Antibody substitutions against a clostridial FeoA-like protein

The target is a ferrous iron transporter FeoA-like domain-containing protein from Clostridia. Its binding site spans beta strands, neighbouring helices and loops, mixing basic side chains with hydrophobic patches.

Target sequence: MKLYEGKIGRTYIVESVLVEQKITRRLEALGVNEQTPITIMNKKGSGTLIIKVRGTRLALGRRIAEGIDMREARPDEWR

Starting antibody Fv: VH: QVQLVQSGAEVKKPGASVKVSCKGSGYTFAYLWMHWVRQAPGQRLEWIGEIIPYHGETYYNQKFKGRVTLTVDISASTAYMELSSLRSEDTAVYYCAREYFSEDDLRGLDVWGQGTLVTVSS VL: DVVMTQSPLSLPVTPGEPASISCRSSQSLSQEFSVIALNWYLQKPGQSPQLLIYGVSNRASGVPDRFSGSGSGTDFTLKISRVEAEDVGVYYCMQLTQAPLTFGQGTKVEIK

Predicted starting complex, target first:
Amino acid sequence: MKLYEGKIGRTYIVESVLVEQKITRRLEALGVNEQTPITIMNKKGSGTLIIKVRGTRLALGRRIAEGIDMREARPDEWR
Amino acid sequence: QVQLVQSGAEVKKPGASVKVSCKGSGYTFAYLWMHWVRQAPGQRLEWIGEIIPYHGETYYNQKFKGRVTLTVDISASTAYMELSSLRSEDTAVYYCAREYFSEDDLRGLDVWGQGTLVTVSS
Amino acid sequence: DVVMTQSPLSLPVTPGEPASISCRSSQSLSQEFSVIALNWYLQKPGQSPQLLIYGVSNRASGVPDRFSGSGSGTDFTLKISRVEAEDVGVYYCMQLTQAPLTFGQGTKVEIK
């Protein structure tokens, strides 16, 4: 599933980041890496997604959030 | 009316543990995150960590990792903070605070508990 | 960690006069993809902190319009256009853009 399709208050695991290389490197530096949990905090009417990753709050545009593949976390991945 | 009510003051000896409770009312407890913050005498407010009640997921200030455990009891609308291996420098007022967010509003820590004094003395 | 530095640390005021409190972060809160989550709190004597301003400039519910916040990057300001007796206490800035959440030292506002 795409990160943009996620529900507010839910945490998902990053499977891949499929955006331009410069943006990918910047997101990885901010903690958006494969197998990292991301929590969706908010979706603005503009389509901007507010997420939390490793305790950092990021604002991602719709196009970037549609370029990030996610899976649901398994129960043992919360611990 | 949204309210966070904490358990009463505690006096502990070095090496002991303390467990502080924080009961929320006036909102849906499972949907908003709970934070813990302390204030030692004459010091800044210091963030301890957060818990996401819906999933039980926690994130701790690295300074306290290994000594702090955050838990929730959703059916009782209550959050708990347990701090182990207490030292004299852990003497502080401990606060719970909810993080408010919705589709149009990101307020951060908007409602705080009344605080719980924990005194650690030999 | 993002270090928050407030000035002044003590601010005696005369009722009806303006007050201004500065908060500086050790890192820009305006970086690409960052959410600028800078809040202001008032802690009255014997009370817990209460939210005044969130997201740099938004007043919390019930907060009088004499309080305003502004800033970007590393520099943030809380202004009280006309101080009232009920405004005494310690004011804190806090950032929650990134963990750990960090607070300024506090600014004690008191009537002189």
């Amino acid at each position: 599933m795409k990160l943009y399709e996620g529900k507010i208050g839910r945490t998902y695991i990053v499977e891949s980041v499929l955006v331009e290389q410069k943006i990918t490197r910047r997101l990885e530096a901010l903690g958006v890496n494969e197998q990292t949990p991301i929590t969706i905090m908010n979706k603005k009417g503009s389509g901007t997604l507010i997420i939390k990753v490793r305790g950092t709050r990021l604002a991602l545009g719709r196009r970037i959030a549609e370029g990030i593949d996610m899976r649901e976390a398994r129960p043992d991945e919360w611990r | 009316q949204v309210q966070l009510v904490q358990s009463g003051a505690e006096v502990k000896k070095p090496g002991a543990s303390v467990k502080v409770s924080c009961k929320g009312s006036g909102y849906t407890f499972a949907y908003l995150w709970m934070h813990w913050v302390r204030q030692a005498p004459g010091q800044r407010l210091e963030w301890i960590g957060e818990i996401i009640p819906y999933h039980g997921e926690t994130y701790y200030n690295q300074k306290f990792k290994g000594r702090v455990t955050l838990t929730v009891d959703i059916s009782a609308s209550t959050a708990y903070m347990e701090l182990s291996s207490l030292r004299s420098e852990d003497t502080a007022v401990y606060y719970c605070a909810r993080e408010y967010f919705s589709e149009d509003d990101l307020r951060g820590l908007d409602v705080w508990g009344q605080g719980t004094l924990v005194t650690v003395s030999s | 960690d993002v270090v928050m530095t407030q000035s002044p640390l003590s601010l005696p005021v005369t009722p009806g006069e303006p007050a201004s409190i500065s908060c500086r972060s050790s890192q820009s809160l305006s970086q690409e993809f960052s959410v600028i989550a800078l809040n202001w709190y008032l802690q009255k004597p014997g009370q817990s902190p209460q939210l005044l301003i969130y997201g740099v400039s938004n007043r919390a519910s019930g907060v009088p319009d004499r309080f305003s916040g502004s800033g970007s990057g590393t520099d943030f300001t809380l202004k009280i256009s006309r101080v009232e007796a009920e405004d005494v206490g310690v004011y804190y800035c806090m950032q929650l853009t990134q963990a750990p959440l960090t607070f300024g030292q506090g600014t004690k506002v008191e009537i002189k």

HC and LC mark the antibody's heavy and light chains, each numbered sequentially. All structures, and all verdicts on whether binding improves, worsens or holds, come from computation rather than measurement. Each design is built on and compared with the reference, the best design so far.

1. Q: LC Val35 sits against target Ile50, Arg57, Leu58 and Ala59, pairing backbones with Arg57. What does LC Val35Met do? A: Predicted affinity holds about level, and the start remains the reference. The variant's pose is too uncertain to show how methionine fits.

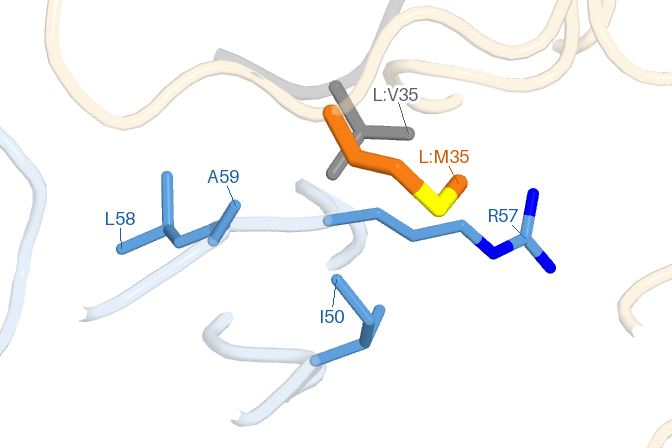
LC Val35Met beside target Ile50, Arg57, Leu58 and Ala59, with the old side chain gray, the new one orange and target residues blue. Dashes in these pictures mark polar contacts in a single prediction; only those that persist from model to model count as bonds in the text.

2. Q: LC Leu96, in CDR-L3, rests on target Arg57 and hydrogen-bonds to it through its own backbone. How does LC Leu96Asn fare? A: Modelled binding is essentially unchanged, so leucine stays. Asparagine's contacts cannot be assigned reliably.

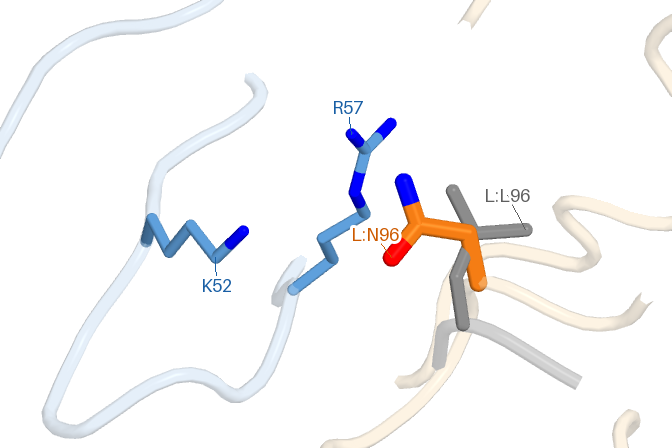
LC Leu96Asn with target Lys52 and Arg57.

3. Q: LC Ala99 lies against target Gly55, their backbones hydrogen-bonded. What about LC Ala99Leu? A: This is predicted to diminish binding. No dependable structure emerges, but such a close backbone approach may leave little room for leucine.

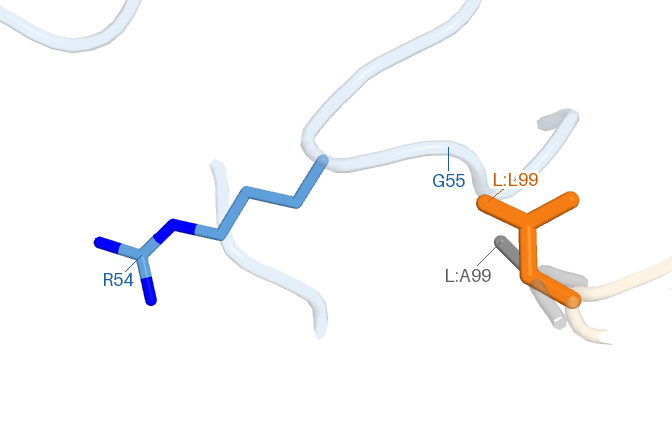
LC Ala99Leu with target Arg54 and Gly55.

4. Q: HC Asp105, in CDR-H3, only grazes target Asn42. Does removing its charge with HC Asp105Asn matter? A: The design comes out behind in the prediction. Its pose is uncertain, though the negative charge may suit this basic target or help shape the loop.

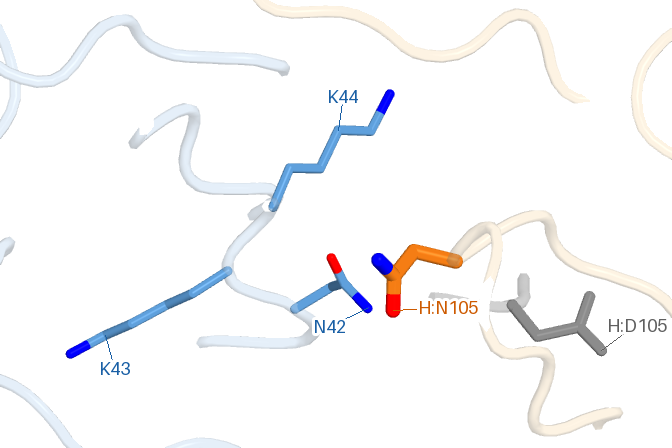
HC Asp105Asn overlaid on the reference pose, with target Asn42, Lys43 and Lys44.

5. Q: HC Trp33, in CDR-H1, covers target Thr39, Met41 and Lys52. What follows from HC Trp33Ile? A: Predicted affinity rises, and this becomes the reference. Isoleucine contacts only Lys52 here, so added contact cannot explain the gain. Perhaps the smaller side chain lets the surrounding loops settle more comfortably.

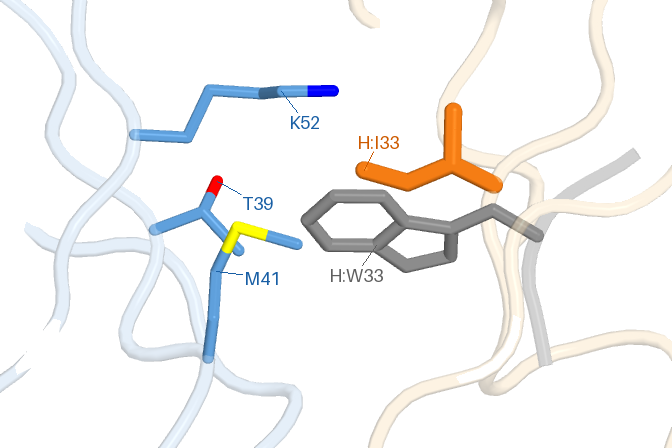
HC Trp33Ile with target Thr39, Met41 and Lys52.

6. Q: LC Glu32, in CDR-L1, brushes the target helix at Arg26 and Leu30. How does LC Glu32Leu compare? A: It is expected to reduce affinity. Leucine retains only a faint contact with Arg26, and may forfeit a longer-range attraction between glutamate and that arginine.

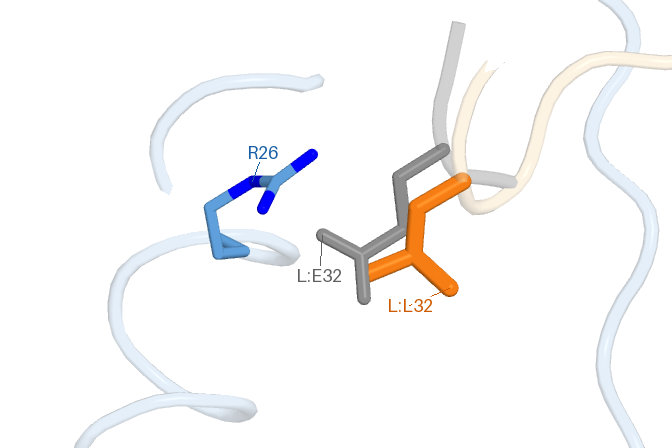
LC Glu32Leu with target Arg26.

7. Q: Next door, LC Ser34 just reaches target Arg57. What does LC Ser34Leu do? A: The modelled interaction gets stronger, and the substitution is carried forward. Leucine lightly touches target Leu30, Thr56, Arg57 and Leu58, plausibly covering some hydrophobic surface. Elsewhere, LC Gln31 gains a hydrogen bond to target Arg26, while LC Gln98 leaves target Thr56.

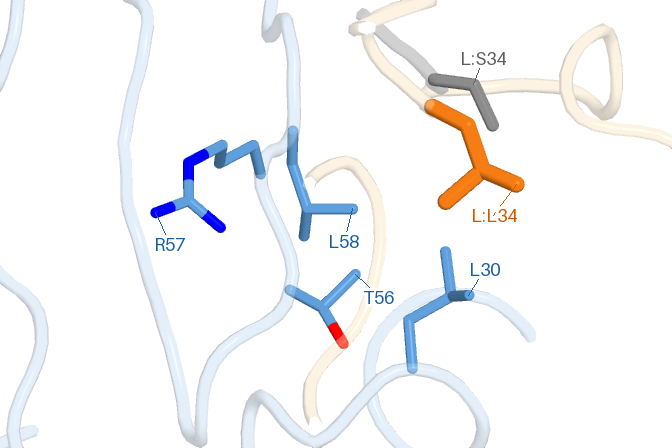
LC Ser34Leu with target Leu30, Thr56, Arg57 and Leu58.

8. Q: In CDR-H2, HC Glu50 forms a salt bridge with target Lys52, and HC Glu57 leans on target Pro37 and Trp78. What happens with HC Glu50Tyr and HC Glu57Leu together? A: Predicted affinity rises sharply, and both enter the reference. HC Tyr50 lies against target Lys52 and Gly55, hydrogen-bonding to the Gly55 backbone. HC Leu57 keeps glutamate's partners, whose nonpolar rings probably suit it better. The backbones of HC Pro53 and Tyr54 now bond to target Arg79, and Tyr54 meets target Pro75 while losing its hydrogen bond to target Arg10. Neither substitution can be credited alone.

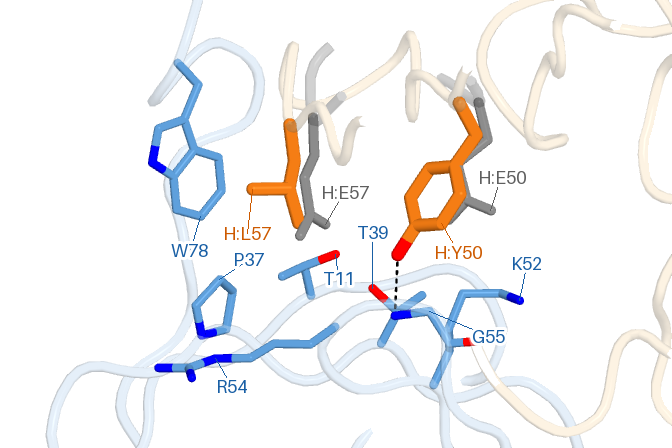
HC Glu50Tyr and HC Glu57Leu with target Thr11, Pro37, Thr39, Lys52, Arg54, Gly55 and Trp78.

9. Q: LC Phe33 nestles among target Arg26, Leu27, Leu30, Leu60 and Ile64, pairing backbones with Ala59. Does LC Phe33Tyr change anything? A: The prediction is roughly a tie, so phenylalanine stays. Tyrosine loses Leu27 and Leu60 but keeps the rest, suggesting its ring does much the same job.

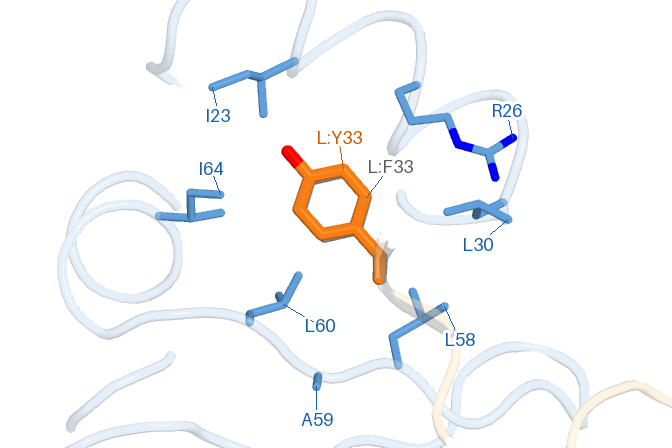
LC Phe33Tyr with target Ile23, Arg26, Leu30, Leu58, Ala59, Leu60 and Ile64.

10. Q: LC Leu34 skims target Leu30, Thr56, Arg57 and Leu58. What about LC Leu34Tyr? A: Expected affinity is about the same, and leucine remains. Tyrosine presses more firmly on Leu30, Thr56 and Leu58. That gain may be offset as LC Phe33 loses target Leu27 and LC Ala99 loses its backbone bond to target Gly55.

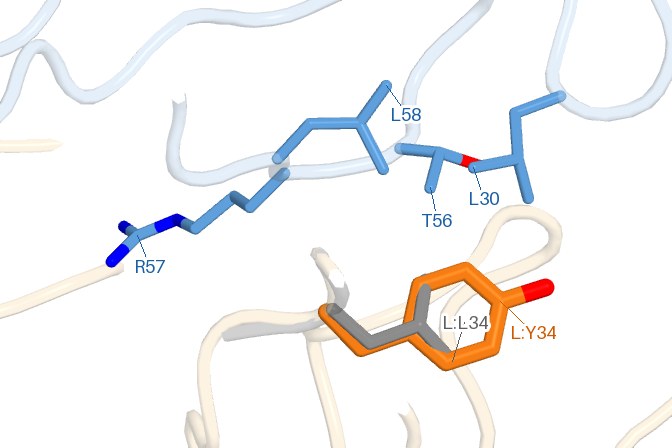
LC Leu34Tyr with target Leu30, Thr56, Arg57 and Leu58.

11. Q: HC Tyr59 rests on the target loop at Arg54 and Gly55. How does HC Tyr59Arg fare? A: The modelled interaction gets much weaker. Arginine contacts Arg54 and bonds to its backbone, but leaves Gly55. HC Tyr50 loses its Gly55 hydrogen bond, and CDR-H2 loosens from target Pro75 and Arg79. Placing positive charge beside a target arginine is a likely cost.

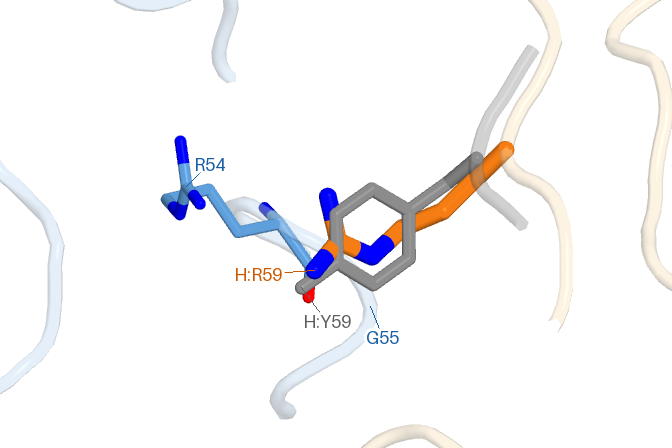
HC Tyr59Arg with target Arg54 and Gly55.

12. Q: HC His55 contacts target Thr11, Ala73 and Trp78, hydrogen-bonds to the Thr11 and Arg74 backbones, and pairs backbones with Pro75, Glu77 and Trp78. What does HC His55Thr do? A: Predicted affinity falls steeply. Threonine keeps only the packing against Trp78. HC Pro53 and Tyr54 also release the target's C-terminal tail, although Tyr54 regains its bond to target Arg10. Histidine appears to organize this corner of the interface.

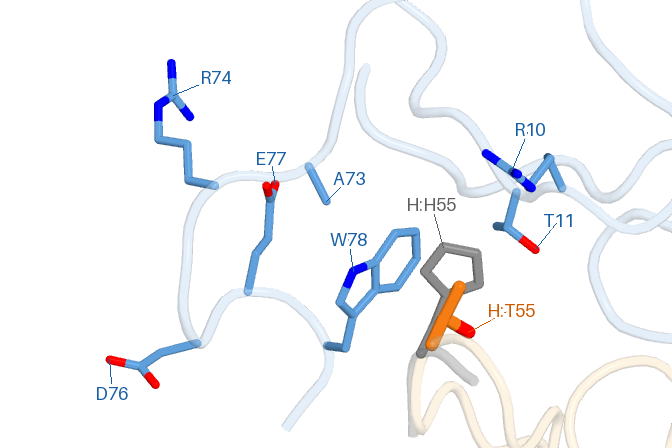
HC His55Thr with target Arg10, Thr11, Ala73, Arg74, Asp76, Glu77 and Trp78.

13. Q: HC Ser102 hydrogen-bonds through its backbone to target Asn42. Does HC Ser102Thr matter? A: Computed binding holds steady, and serine is retained. The bond survives, presumably because it does not involve the serine side chain.

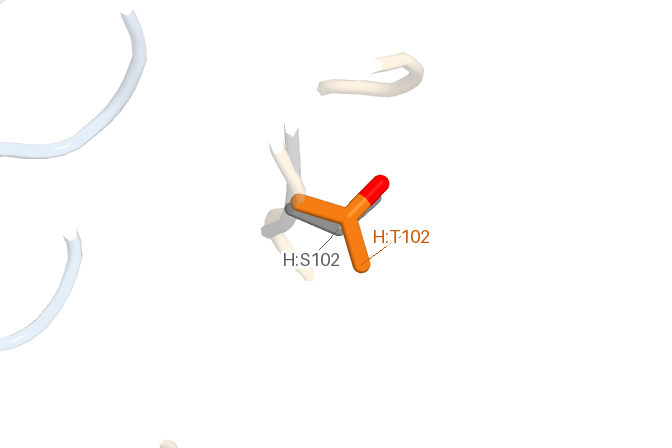
HC Ser102Thr, with no target residue near enough to draw.

14. Q: LC Leu96 still lies against target Arg57. How does LC Leu96Trp compare? A: It comes out far behind in the prediction. Tryptophan also contacts Arg57, but HC Pro53 and Tyr54 lose their hold on the target's tail. The bulky ring may shift how the whole antibody sits.

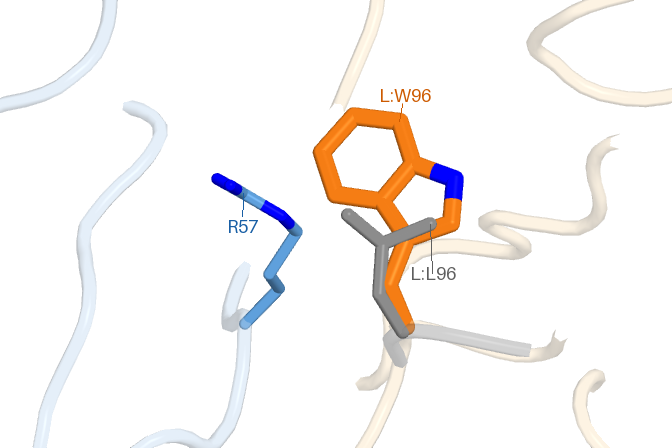
LC Leu96Trp with target Arg57.

15. Q: HC Glu99, in CDR-H3, forms salt bridges with target Lys52 and Arg57. What follows from HC Glu99Phe? A: It is expected to reduce affinity greatly. There is no trustworthy pose, but phenylalanine cannot form salt bridges and probably leaves those charges poorly compensated.

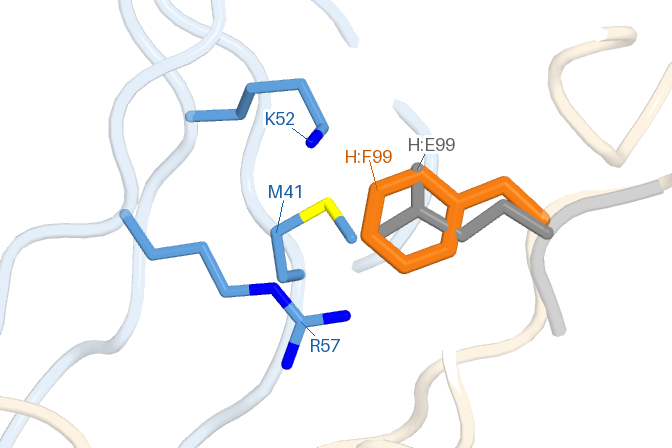
HC Glu99Phe overlaid on the reference pose, with target Met41, Lys52 and Arg57.

16. Q: HC Tyr54 touches target Arg10 and Pro75, and its backbone bonds to Arg79. What about HC Tyr54Asp? A: The modelled interaction gets weaker. Aspartate makes a salt bridge with Arg10, and HC Glu103 reaches target Ile8. However, Tyr54's tail contacts vanish, HC Pro53 releases Arg79, and HC His55 loses its bond to target Thr11 and its contact with Ala73. The new charge pair apparently cannot repay those losses.

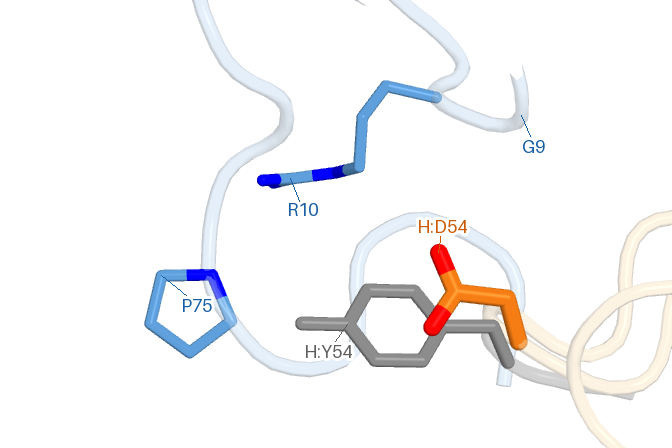
HC Tyr54Asp with target Gly9, Arg10 and Pro75.

17. Q: HC Asp105 grazes target Asn42, while LC Phe33 occupies the hydrophobic patch around target Leu30. What do HC Asp105Leu and LC Phe33Leu do together? A: They are predicted to diminish binding severely. HC Leu105 still grazes Asn42, whereas LC Leu33 keeps only Leu30 and the backbone bond to target Ala59. CDR-H2 also loses backbone bonds from Pro53 to target Arg79 and from His55 to target Glu77. Lost aromatic packing is a plausible cause, but design 4 suggests the missing aspartate could contribute too.

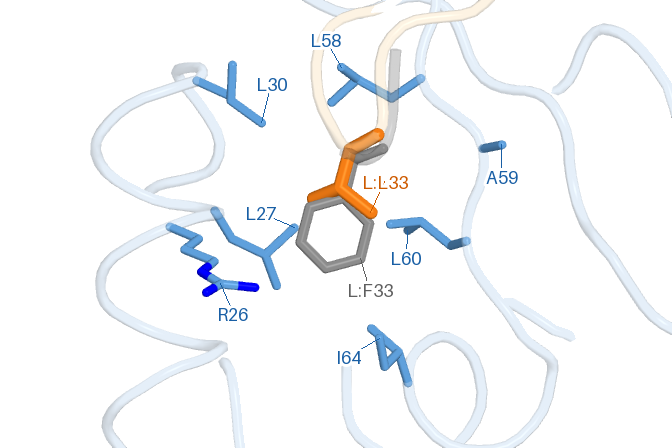
LC Phe33Leu with target Arg26, Leu27, Leu30, Leu58, Ala59, Leu60 and Ile64.

Design 8 is the best overall, with a confidently modelled interface and predicted binding far ahead of the start. It carries HC Trp33Ile, HC Glu50Tyr, HC Glu57Leu and LC Ser34Leu.

Final sequences: VH: QVQLVQSGAEVKKPGASVKVSCKGSGYTFAYLIMHWVRQAPGQRLEWIGYIIPYHGLTYYNQKFKGRVTLTVDISASTAYMELSSLRSEDTAVYYCAREYFSEDDLRGLDVWGQGTLVTVSS VL: DVVMTQSPLSLPVTPGEPASISCRSSQSLSQEFLVIALNWYLQKPGQSPQLLIYGVSNRASGVPDRFSGSGSGTDFTLKISRVEAEDVGVYYCMQLTQAPLTFGQGTKVEIK

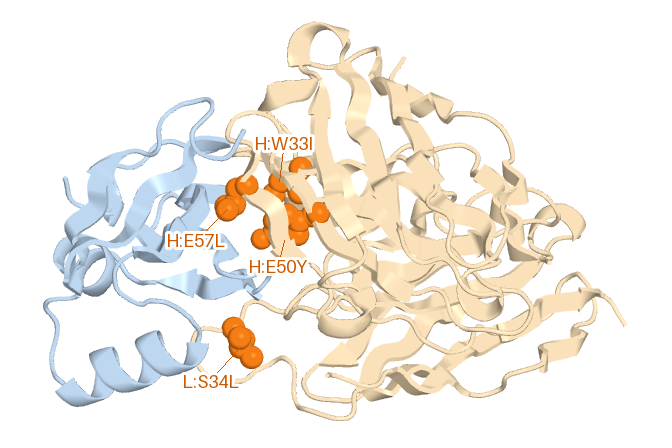
The final complex, with the target pale blue, the antibody pale orange and side chains that differ from the start as orange spheres.

Against this target, the predictions favor an acidic anchor surrounded by well-fitted hydrophobic and aromatic side chains. HC Glu99 pairs with target Lys52 and Arg57, while an aromatic ring at LC 33 covers the helical patch. Leucine or tyrosine suits LC 34, and isoleucine is preferred to tryptophan at HC 33. In CDR-H2, they favor Tyr54 and His55 against the target's tail, Tyr59 over the target's Gly55 loop, and Tyr50 with Leu57 as a pair.

They disfavor extra bulk at LC 96 and LC 99, arginine at HC 59, and removing the acids at LC 32 and HC 105, however slight their contacts. Yet matching charges is not enough: at HC 54, an aromatic ring is predicted to serve better than a salt bridge.